The target is a TfoX C-terminal domain-containing protein from Gammaproteobacteria.

Target sequence: MHPSQSELLQLKNLGLASVNILHSVGIRSRDDLHRVGPVEAFISIRSRGINASRVLLYALQGALLDVHWNDLDPDLKARLASEADRQLSASRAR

Starting nanobody, numbered sequentially: QVQLVESGGGLVQVGGSLRLSCVVSGSISIINYIGWYRQAPGKRREMVADILGINSTNYAGSVKGRFTISRDNAKKTSYLQMNNVKPEDTGVYYCRLPYKGSYWGQGTQVTVSS

Backbone model:
């Protein structure tokens, strides 16, 4: 499926660039994103050498919640960030 | 609208066990975070446990090893299994969903008697 035809484009926070990146790690639907999880998707993207910022992490969570990434609850942002840091540290220690 | 309803509270003896449930209902299709908090009389509400995504859990130090958070996505329900309870576990337990701000349940009272 071409990224411009992806159902992911219908989700809040996600544009063509984000969708193309998500397709490169095997995420093609909202259900895929939910199954994999936004932190796990973010880590997979980073492990491919893509220098994605935490804005993408928040965008992925917001896409699942239908909330603009900048309007996510601050405690949830902090929890997402700390879990991402934990998973990144674990993968680099290997 | 989103509603959270806690249940399962009650009187439990020191060393005993209790399982709390939090059912989420309303116009939310995906639940990727659920937190459990508690409030003892005269104290501020404090985090007890949360679950992020499928298997990322976090616990307050005071309950680690005794409490287990879990969820059943099909039932839109989170569980807090409380084992080996202590008097300091007494309080009102709330679940929280930080969706467009925060949704809280009404709370369920847990009272640990000696």
């Amino acid at each position: 499926m071409h990224p411009s035809q992806s159902e992911l484009l219908q989700l809040k926070n996600l544009g063509l660039a984000s969708v193309n990146i998500l397709h490169s790690v095997g995420i093609r639907s909202r259900d895929d994103l939910h199954r994999v999880g936004p932190v796990e998707a973010f880590i997979s993207i980073r492990s491919r050498g893509i220098n994605a910022s935490r804005v993408l992490l928040y965008a992925l969570q917001g896409a699942l919640l239908d909330v603009h990434w900048n309007d996510l609850d601050p405690d949830l942002k902090a929890r997402l960030a700390s879990e991402a840091d934990r998973q990144l540290s674990a993968s680099r220690a290997r | 609208q989103v509603q959270l309803v806690e249940s399962g509270g009650g009187l439990v003896q020191v060393g005993g066990s209790l399982r709390l449930s939090c059912v989420v209902s309303g116009s939310i299709s995906i639940i990727n975070y659920i937190g459990w908090y508690r409030q003892a009389p005269g104290k501020r509400r404090e985090m007890v446990a949360d679950i992020l995504g499928i298997n990322s859990t976090n616990y307050a130090g005071s309950v680690k090893g005794r409490f287990t958070i879990s969820r059943d996505n099909a039932k839109k329900t989170s569980y807090l299994q409380m084992n080996n309870v202590k008097p300091e576990d007494t309080g009102v337990y709330y679940c929280r969903l930080p969706y467009k701000g925060s949704y809280w349940g009404q709370g369920t009272q847990v009272t640990v008697s000696s």

All structures and binding outcomes here are predictions from modeled complexes, not measurements.

## Design 1

The binder's Ser29 hydrogen-bonds to target Arg30, its Arg96 forms salt bridges with target Asp73 and Asp75, and its Gly101 grazes Asp73. Would S29T, R96G and G101P make a stronger or a weaker candidate?

Result: Weaker, the prediction says, so the starting design remains the incumbent. No reliable pose emerges. Losing arginine's charge beside two aspartates is a plausible cause, though three mutations share the blame.

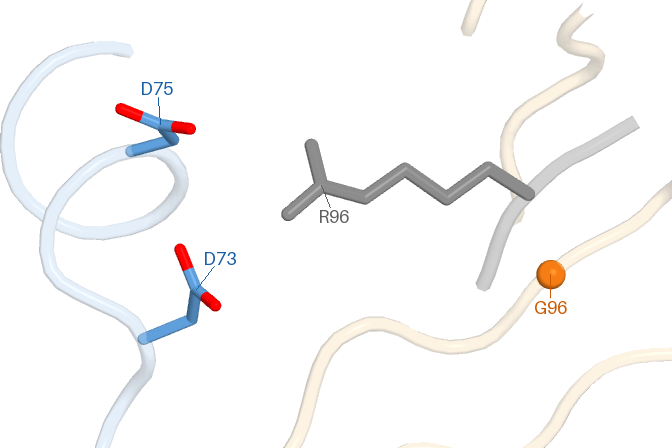
R96G beside target Asp73 and Asp75, with the old side chain gray, the new orange and target residues blue. Here and below, any dashes link polar atoms that lie close in one sampled model; the discussion ignores those that don't recur across predictions.

## Design 2

In the binder's CDR2, Asp50 forms a salt bridge with target Arg79, while Leu52 rests against the target's helical Arg79, Leu80 and Glu83. Following D50N and L52R, how does binding compare?

Result: It is predicted to be far worse, with no dependable pose. Removing an acid and adding a base probably turns attraction to Arg79 into repulsion.

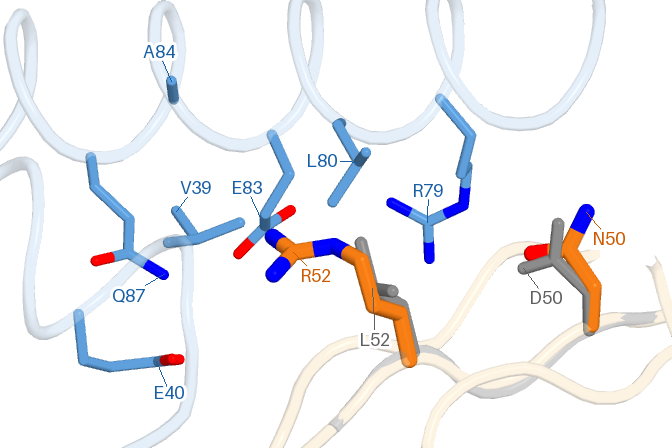
D50N and L52R overlaid on the incumbent's pose, near target Arg79, Leu80 and Glu83.

## Design 3

Near Leu52, the binder's Ser56 hydrogen-bonds to target Arg79 and Glu83. With L52E and S56H, would the nanobody lose grip?

Result: Yes, its predicted grip loosens greatly, and its placement is uncertain. Glutamate may suit neither greasy Leu80 nor acidic Glu83 on the target, and histidine may crowd serine's spot.

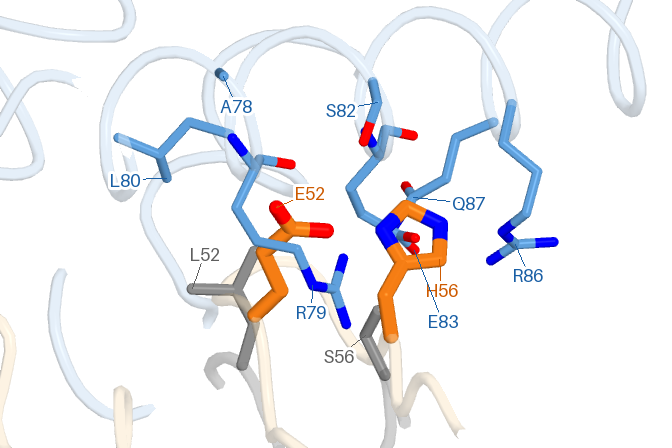
L52E and S56H overlaid on the incumbent's pose, near target Arg79, Leu80 and Glu83.

## Design 4

In CDR3, the binder's Tyr99 lies against target Leu65 and Val67, and its Lys100 brushes target Asp66 and Val67. Do Y99W and K100L do anything to binding?

Result: Yes, they weaken it in the model. Trp99 only skims Leu65, Leu100 finds no lasting partner, and the binder shifts, losing its Ser102 hydrogen bond to target Asp73. The larger ring may fit poorly.

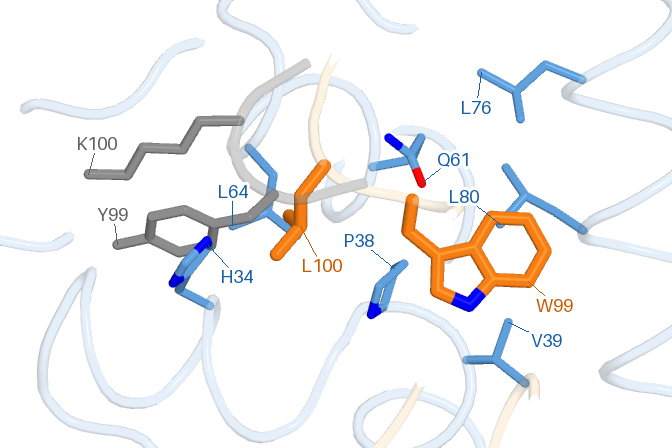
Y99W and K100L, with the old binder overlaid on the new pose, near target Leu64 and Leu76.

## Design 5

In CDR1, the binder's Ile30 touches target Arg30 and His34, and its Tyr33 touches target Leu76. Is binding enhanced by I30Q and Y33D?

Result: No, predicted binding is greatly diminished, without a credible pose. Replacing an aromatic ring with a charge beside leucine is the likelier culprit.

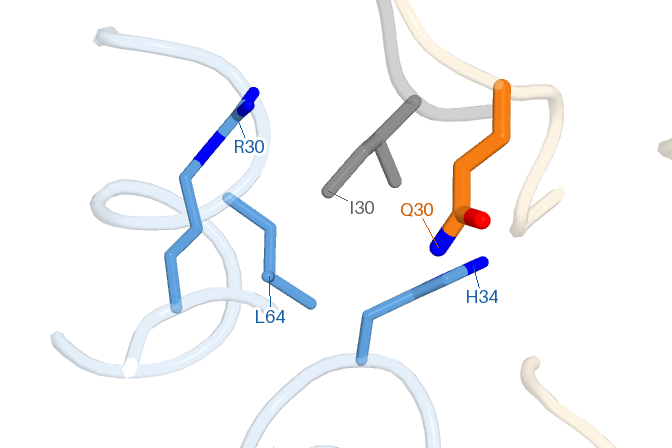
I30Q overlaid on the incumbent's pose, near target Arg30, His34 and Leu64.

## Design 6

The binder's Asn32 hydrogen-bonds to target Gln61, while Ile30 and Tyr99 make the packing contacts just described. Would I30D, N32Y and Y99G give a stronger or a weaker candidate?

Result: Stronger, by prediction, and this becomes the incumbent. Tyr32 covers target Gly37 and Pro38 and hydrogen-bonds to Glu40 and the Val39 backbone. Binder Lys100 settles against target Asp66, while Asp30 and Gly99 make little contact. The tyrosine's reach may explain the gain, but it is not tested alone.

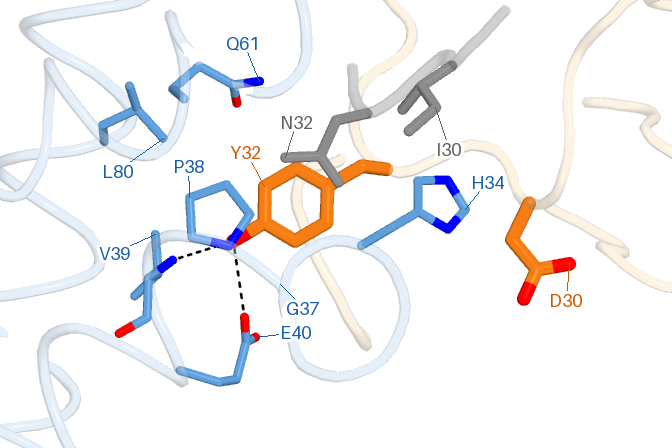
N32Y and I30D near target His34, Gly37, Pro38, Val39 and Glu40.

## Design 7

The binder's Asp50 and Lys100 now form salt bridges with target Arg79 and Asp66, respectively. After D50E and K100W, how does binding compare with the incumbent's?

Result: It is computed to be far worse, and no convincing pose appears. Tryptophan cannot replace lysine's charge, and the longer acid may sit less well.

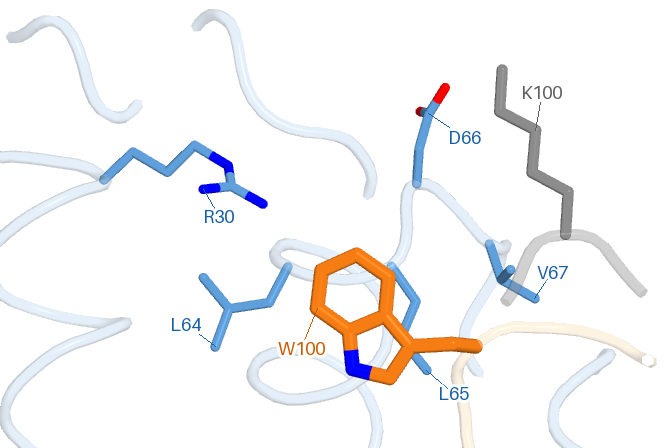
K100W overlaid on the incumbent's pose, near target Leu65, Asp66 and Val67.

## Design 8

The binder's Pro98 nestles against target Leu65 and Leu76, close to the Lys100 salt bridge. Would P98Y and K100M cost it grip?

Result: Yes, the modeled grip loosens. Tyr98 keeps only Leu76, Met100 meets target Val67, and the pose shifts, pulling binder Tyr32 off target Gly37 and Pro38. The new packing apparently fails to repay these losses and the missing salt bridge.

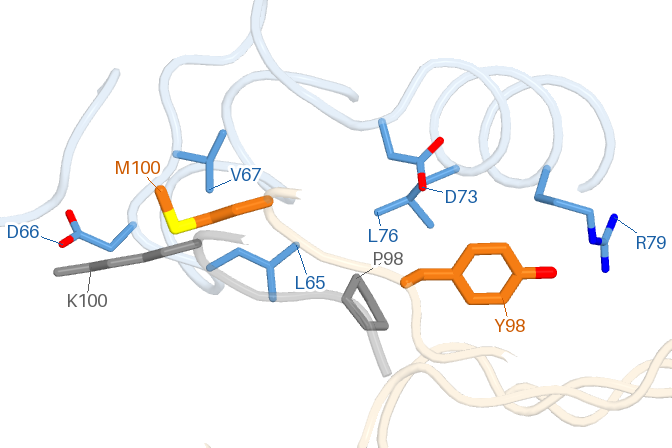
P98Y and K100M near target Leu65, Asp66, Val67 and Leu76.

## Design 9

The binder's Ser29 and Ile51 only graze target His34 and Arg79, respectively. Do S29A and I51P affect binding at all?

Result: Yes, they are predicted to weaken it sharply, leaving no trustworthy pose. Such faint contacts cannot explain this; proline may distort the strand carrying binder Asp50 and Leu52.

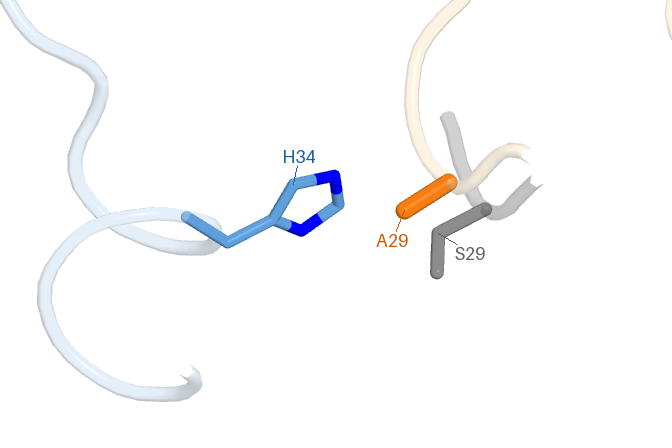
S29A overlaid on the incumbent's pose, beside target His34.

## Design 10

The binder's Leu52 still packs against target Arg79, Leu80 and Glu83, and Ser56 bonds to Arg79 and Glu83. Do L52I and S56T enhance binding?

Result: Yes, predicted binding is enhanced, giving a new incumbent. Ile52 keeps all three partners, Thr56 hydrogen-bonds to target Glu83 and Arg86, and binder Tyr32 adds packing on target Val39 and Glu40. These conservative mutations probably refine the fit while preserving its chemistry.

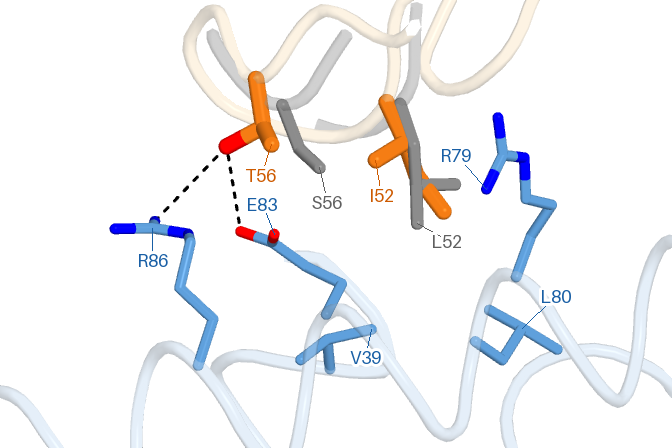
S56T and L52I near target Arg79, Leu80, Glu83 and Arg86.

## Design 11

The binder's Gly53 skims target Glu40, its Gly99 skims target Leu65 and Val67, and its Arg96 pairs with target Asp73 and Asp75. Would G53Y, R96H and G99L make it stronger or weaker?

Result: Much weaker, the model suggests, with no settled pose. Mostly neutral histidine is a poor substitute for arginine, and replacing two glycines may strain the loops.

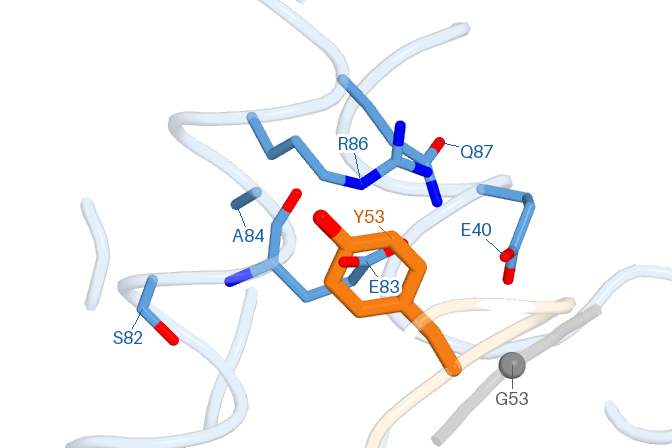
G53Y overlaid on the incumbent's pose, near target Glu40, Glu83 and Gln87.

## Design 12

The binder's Tyr33, Ile52 and Pro98 together cover target Leu65, Leu76, Arg79, Leu80 and Glu83. Following Y33A, I52H and P98A, how does binding compare?

Result: It is expected to be far worse. The binder docks differently: Ala33 has no stable contact, His52 moves to Leu76, and Ala98 hardly reaches Leu65. Too much hydrophobic surface has probably gone.

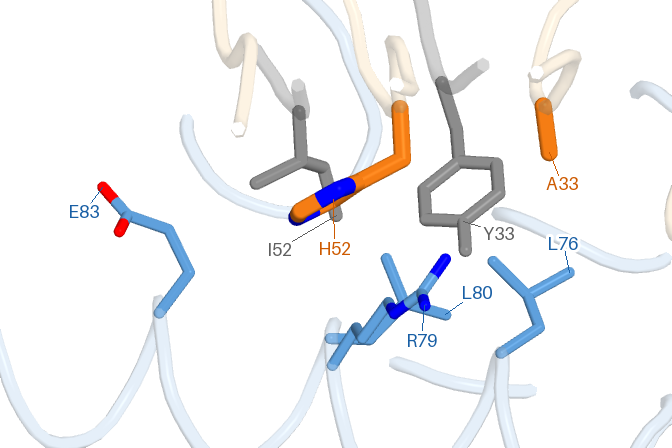
I52H and Y33A near target Leu76, Arg79, Leu80 and Glu83.

## Design 13

The binder's Thr56 bonds to target Glu83 and Arg86, and Pro98 touches target Leu65 and Leu76. Would T56S and P98L loosen its grip?

Result: No, the predicted grip tightens, and this design takes over. Leu98 spans target Asp73, Asp75 and Leu76, while Ser56 bonds to Glu83 and Gln87. In the shifted pose, binder Asp30 gains a salt bridge to target Arg30, and binder Tyr32 moves to target His34. Since Ser56 merely restores the original residue, leucine's reach is the likelier cause.

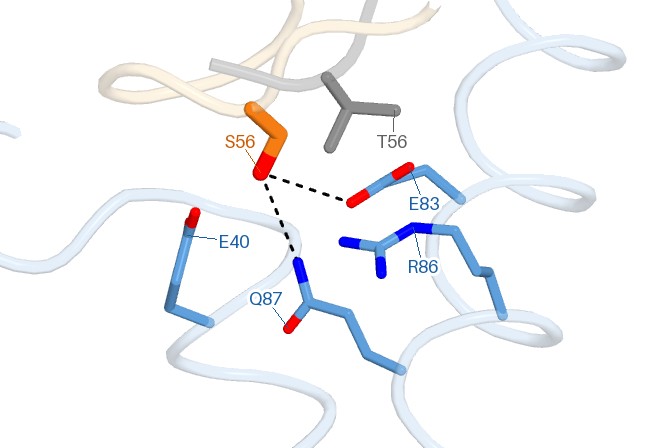
T56S near target Glu83, Arg86 and Gln87.

## Design 14

The binder's Tyr33 leans on target Arg79, which also pairs with binder Asp50. Do Y33S and D50E change binding?

Result: Yes, they weaken it in the prediction. Glu50 keeps the salt bridge, but Ser33 only brushes target Gln61 and Leu76, and a shift breaks binder Asp30's salt bridge. Retaining the charge seems insufficient when the ring goes and the acid lengthens.

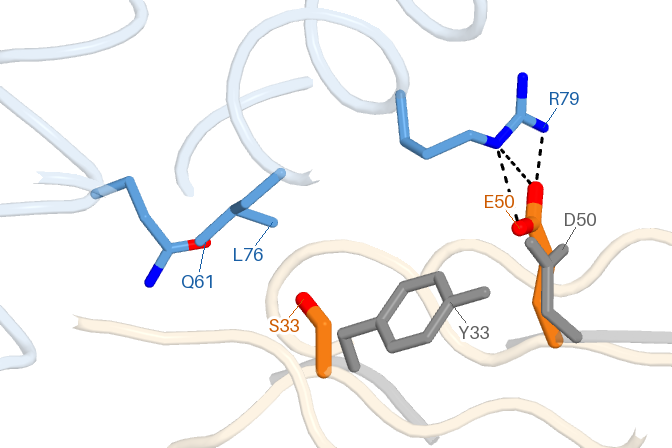
Y33S and D50E near target Gln61, Leu76 and Arg79.

## Design 15

The binder's Tyr32 now touches target His34, Gln61, Leu64 and Leu65; Asp50 holds target Arg79, and Leu98 spans target Asp73, Asp75 and Leu76. Is binding enhanced by Y32D, D50A and L98I?

Result: No, modeled binding falls steeply, and the pose is unresolved. A deleted salt bridge and a new charge beside leucines could each be responsible, so isoleucine cannot be judged.

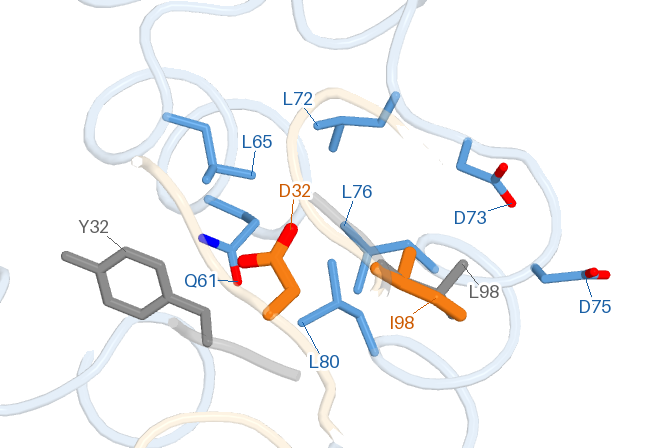
Y32D and L98I overlaid on the incumbent's pose, near target Gln61, Leu65, Asp73 and Leu76.

## Design 16

The binder's Asp30 engages target Arg30 and His34, and Ile52 sits on target Arg79, Leu80 and Glu83. Would D30T and I52F yield a stronger or a weaker candidate?

Result: Neither; it is predicted to be about equivalent, and the incumbent stays. Thr30 loses the salt bridge, while Phe52 reaches target Val39, Leu76, Arg79 and Leu80. Broader packing may offset the lost charge.

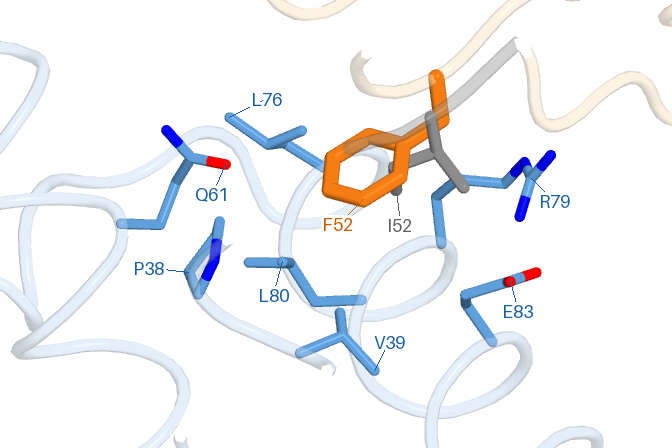
I52F near target Val39, Leu76, Arg79 and Leu80.

## Design 17

The binder's Leu98 covers target Asp73, Asp75 and Leu76, while Ser102 grazes Asp73. After L98N and S102H, how does binding compare?

Result: It is computed to be worse. Asn98 hydrogen-bonds to Asp73 but abandons the other two, and His102 remains peripheral. The polar bond seems worth less than leucine's packing.

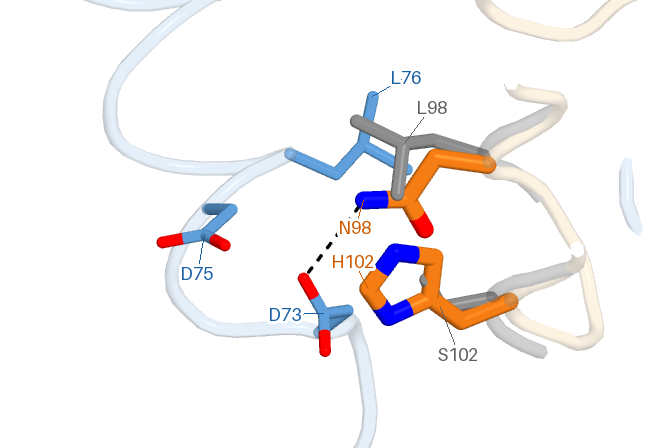
L98N and S102H near target Asp73, Asp75 and Leu76.

## Design 18

The binder's Ile54 lies along target Arg35, Val36 and Gly37, its Asp30 pairs with target Arg30, and its Ser102 skims target Asp73. Would D30S, I54F and S102L cost grip?

Result: Yes, the predicted grip loosens greatly. Ser30 loses the salt bridge, Phe54 finds no consistent partner, and Leu102 packs against Asp73 while binder Leu98 leaves it. These changes do not clearly explain so large a drop.

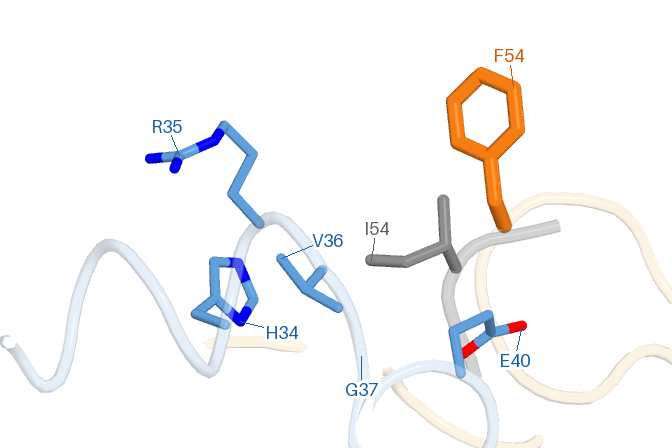
I54F near target Arg35, Val36 and Gly37.

## Design 19

The binder's Tyr32 touches target His34, Gln61, Leu64 and Leu65, and Ile54 touches target Arg35, Val36 and Gly37. Do Y32P and I54S do anything to binding?

Result: Yes, they strengthen it in the model, and both are kept. Pro32 retains Gln61 and Leu65, and Ser54 makes no persistent contact. Binder Asp50 gains packing on target Arg79, and binder Ser56 a backbone hydrogen bond to it. Smaller residues may let CDR2 seat better, or proline may stiffen CDR1.

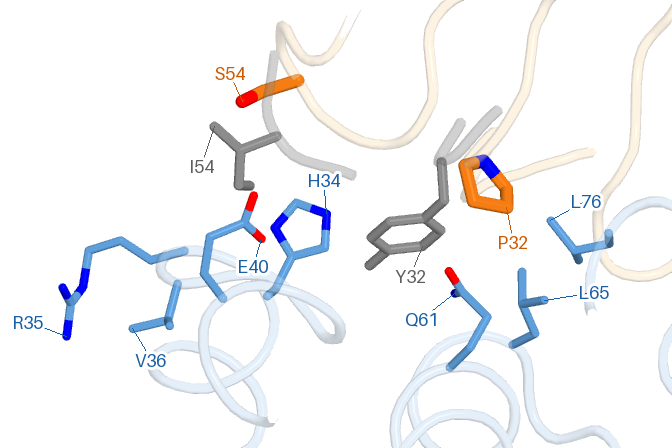
Y32P and I54S near target His34, Val36, Gln61 and Leu65.

## What the target wants

The best design is design 19, carrying I30D, N32P, L52I, I54S, P98L and Y99G. It has a confidently modeled interface and is predicted to bind far better than the start.

Final sequence: QVQLVESGGGLVQVGGSLRLSCVVSGSISDIPYIGWYRQAPGKRREMVADIIGSNSTNYAGSVKGRFTISRDNAKKTSYLQMNNVKPEDTGVYYCRLLGKGSYWGQGTQVTVSS

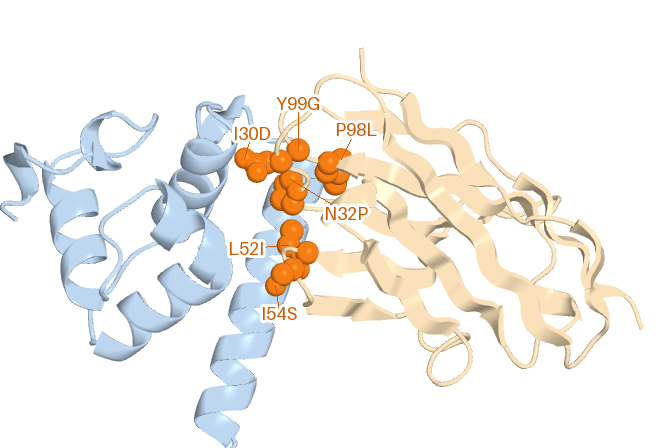
The final complex, with the target pale blue, the binder pale orange and side chains that differ from the start as orange spheres.

The predictions favor a binder centered on the target's Arg79 and the neighboring Leu76, Leu80 and Glu83. That means aspartate at binder position 50 for the salt bridge, tyrosine at 33 for packing, a hydrophobic side chain at 52, and serine or threonine at 56 for hydrogen bonds. In CDR3, they favor Arg96 opposite target Asp75, Leu98 against target Leu76, and keeping Lys100. In CDR1, Asp30 complements target Arg30, and compact Pro32 suits target Gln61 and Leu65. Binder positions 54 and 99 can stay small.

Because mutations come in groups, individual effects remain inferences. Still, the predictions argue against charged or polar residues at binder position 52, shrinking Tyr33, replacing Asp50 or Arg96, proline at 51, and bulky hydrophobic replacements at 99 and 100.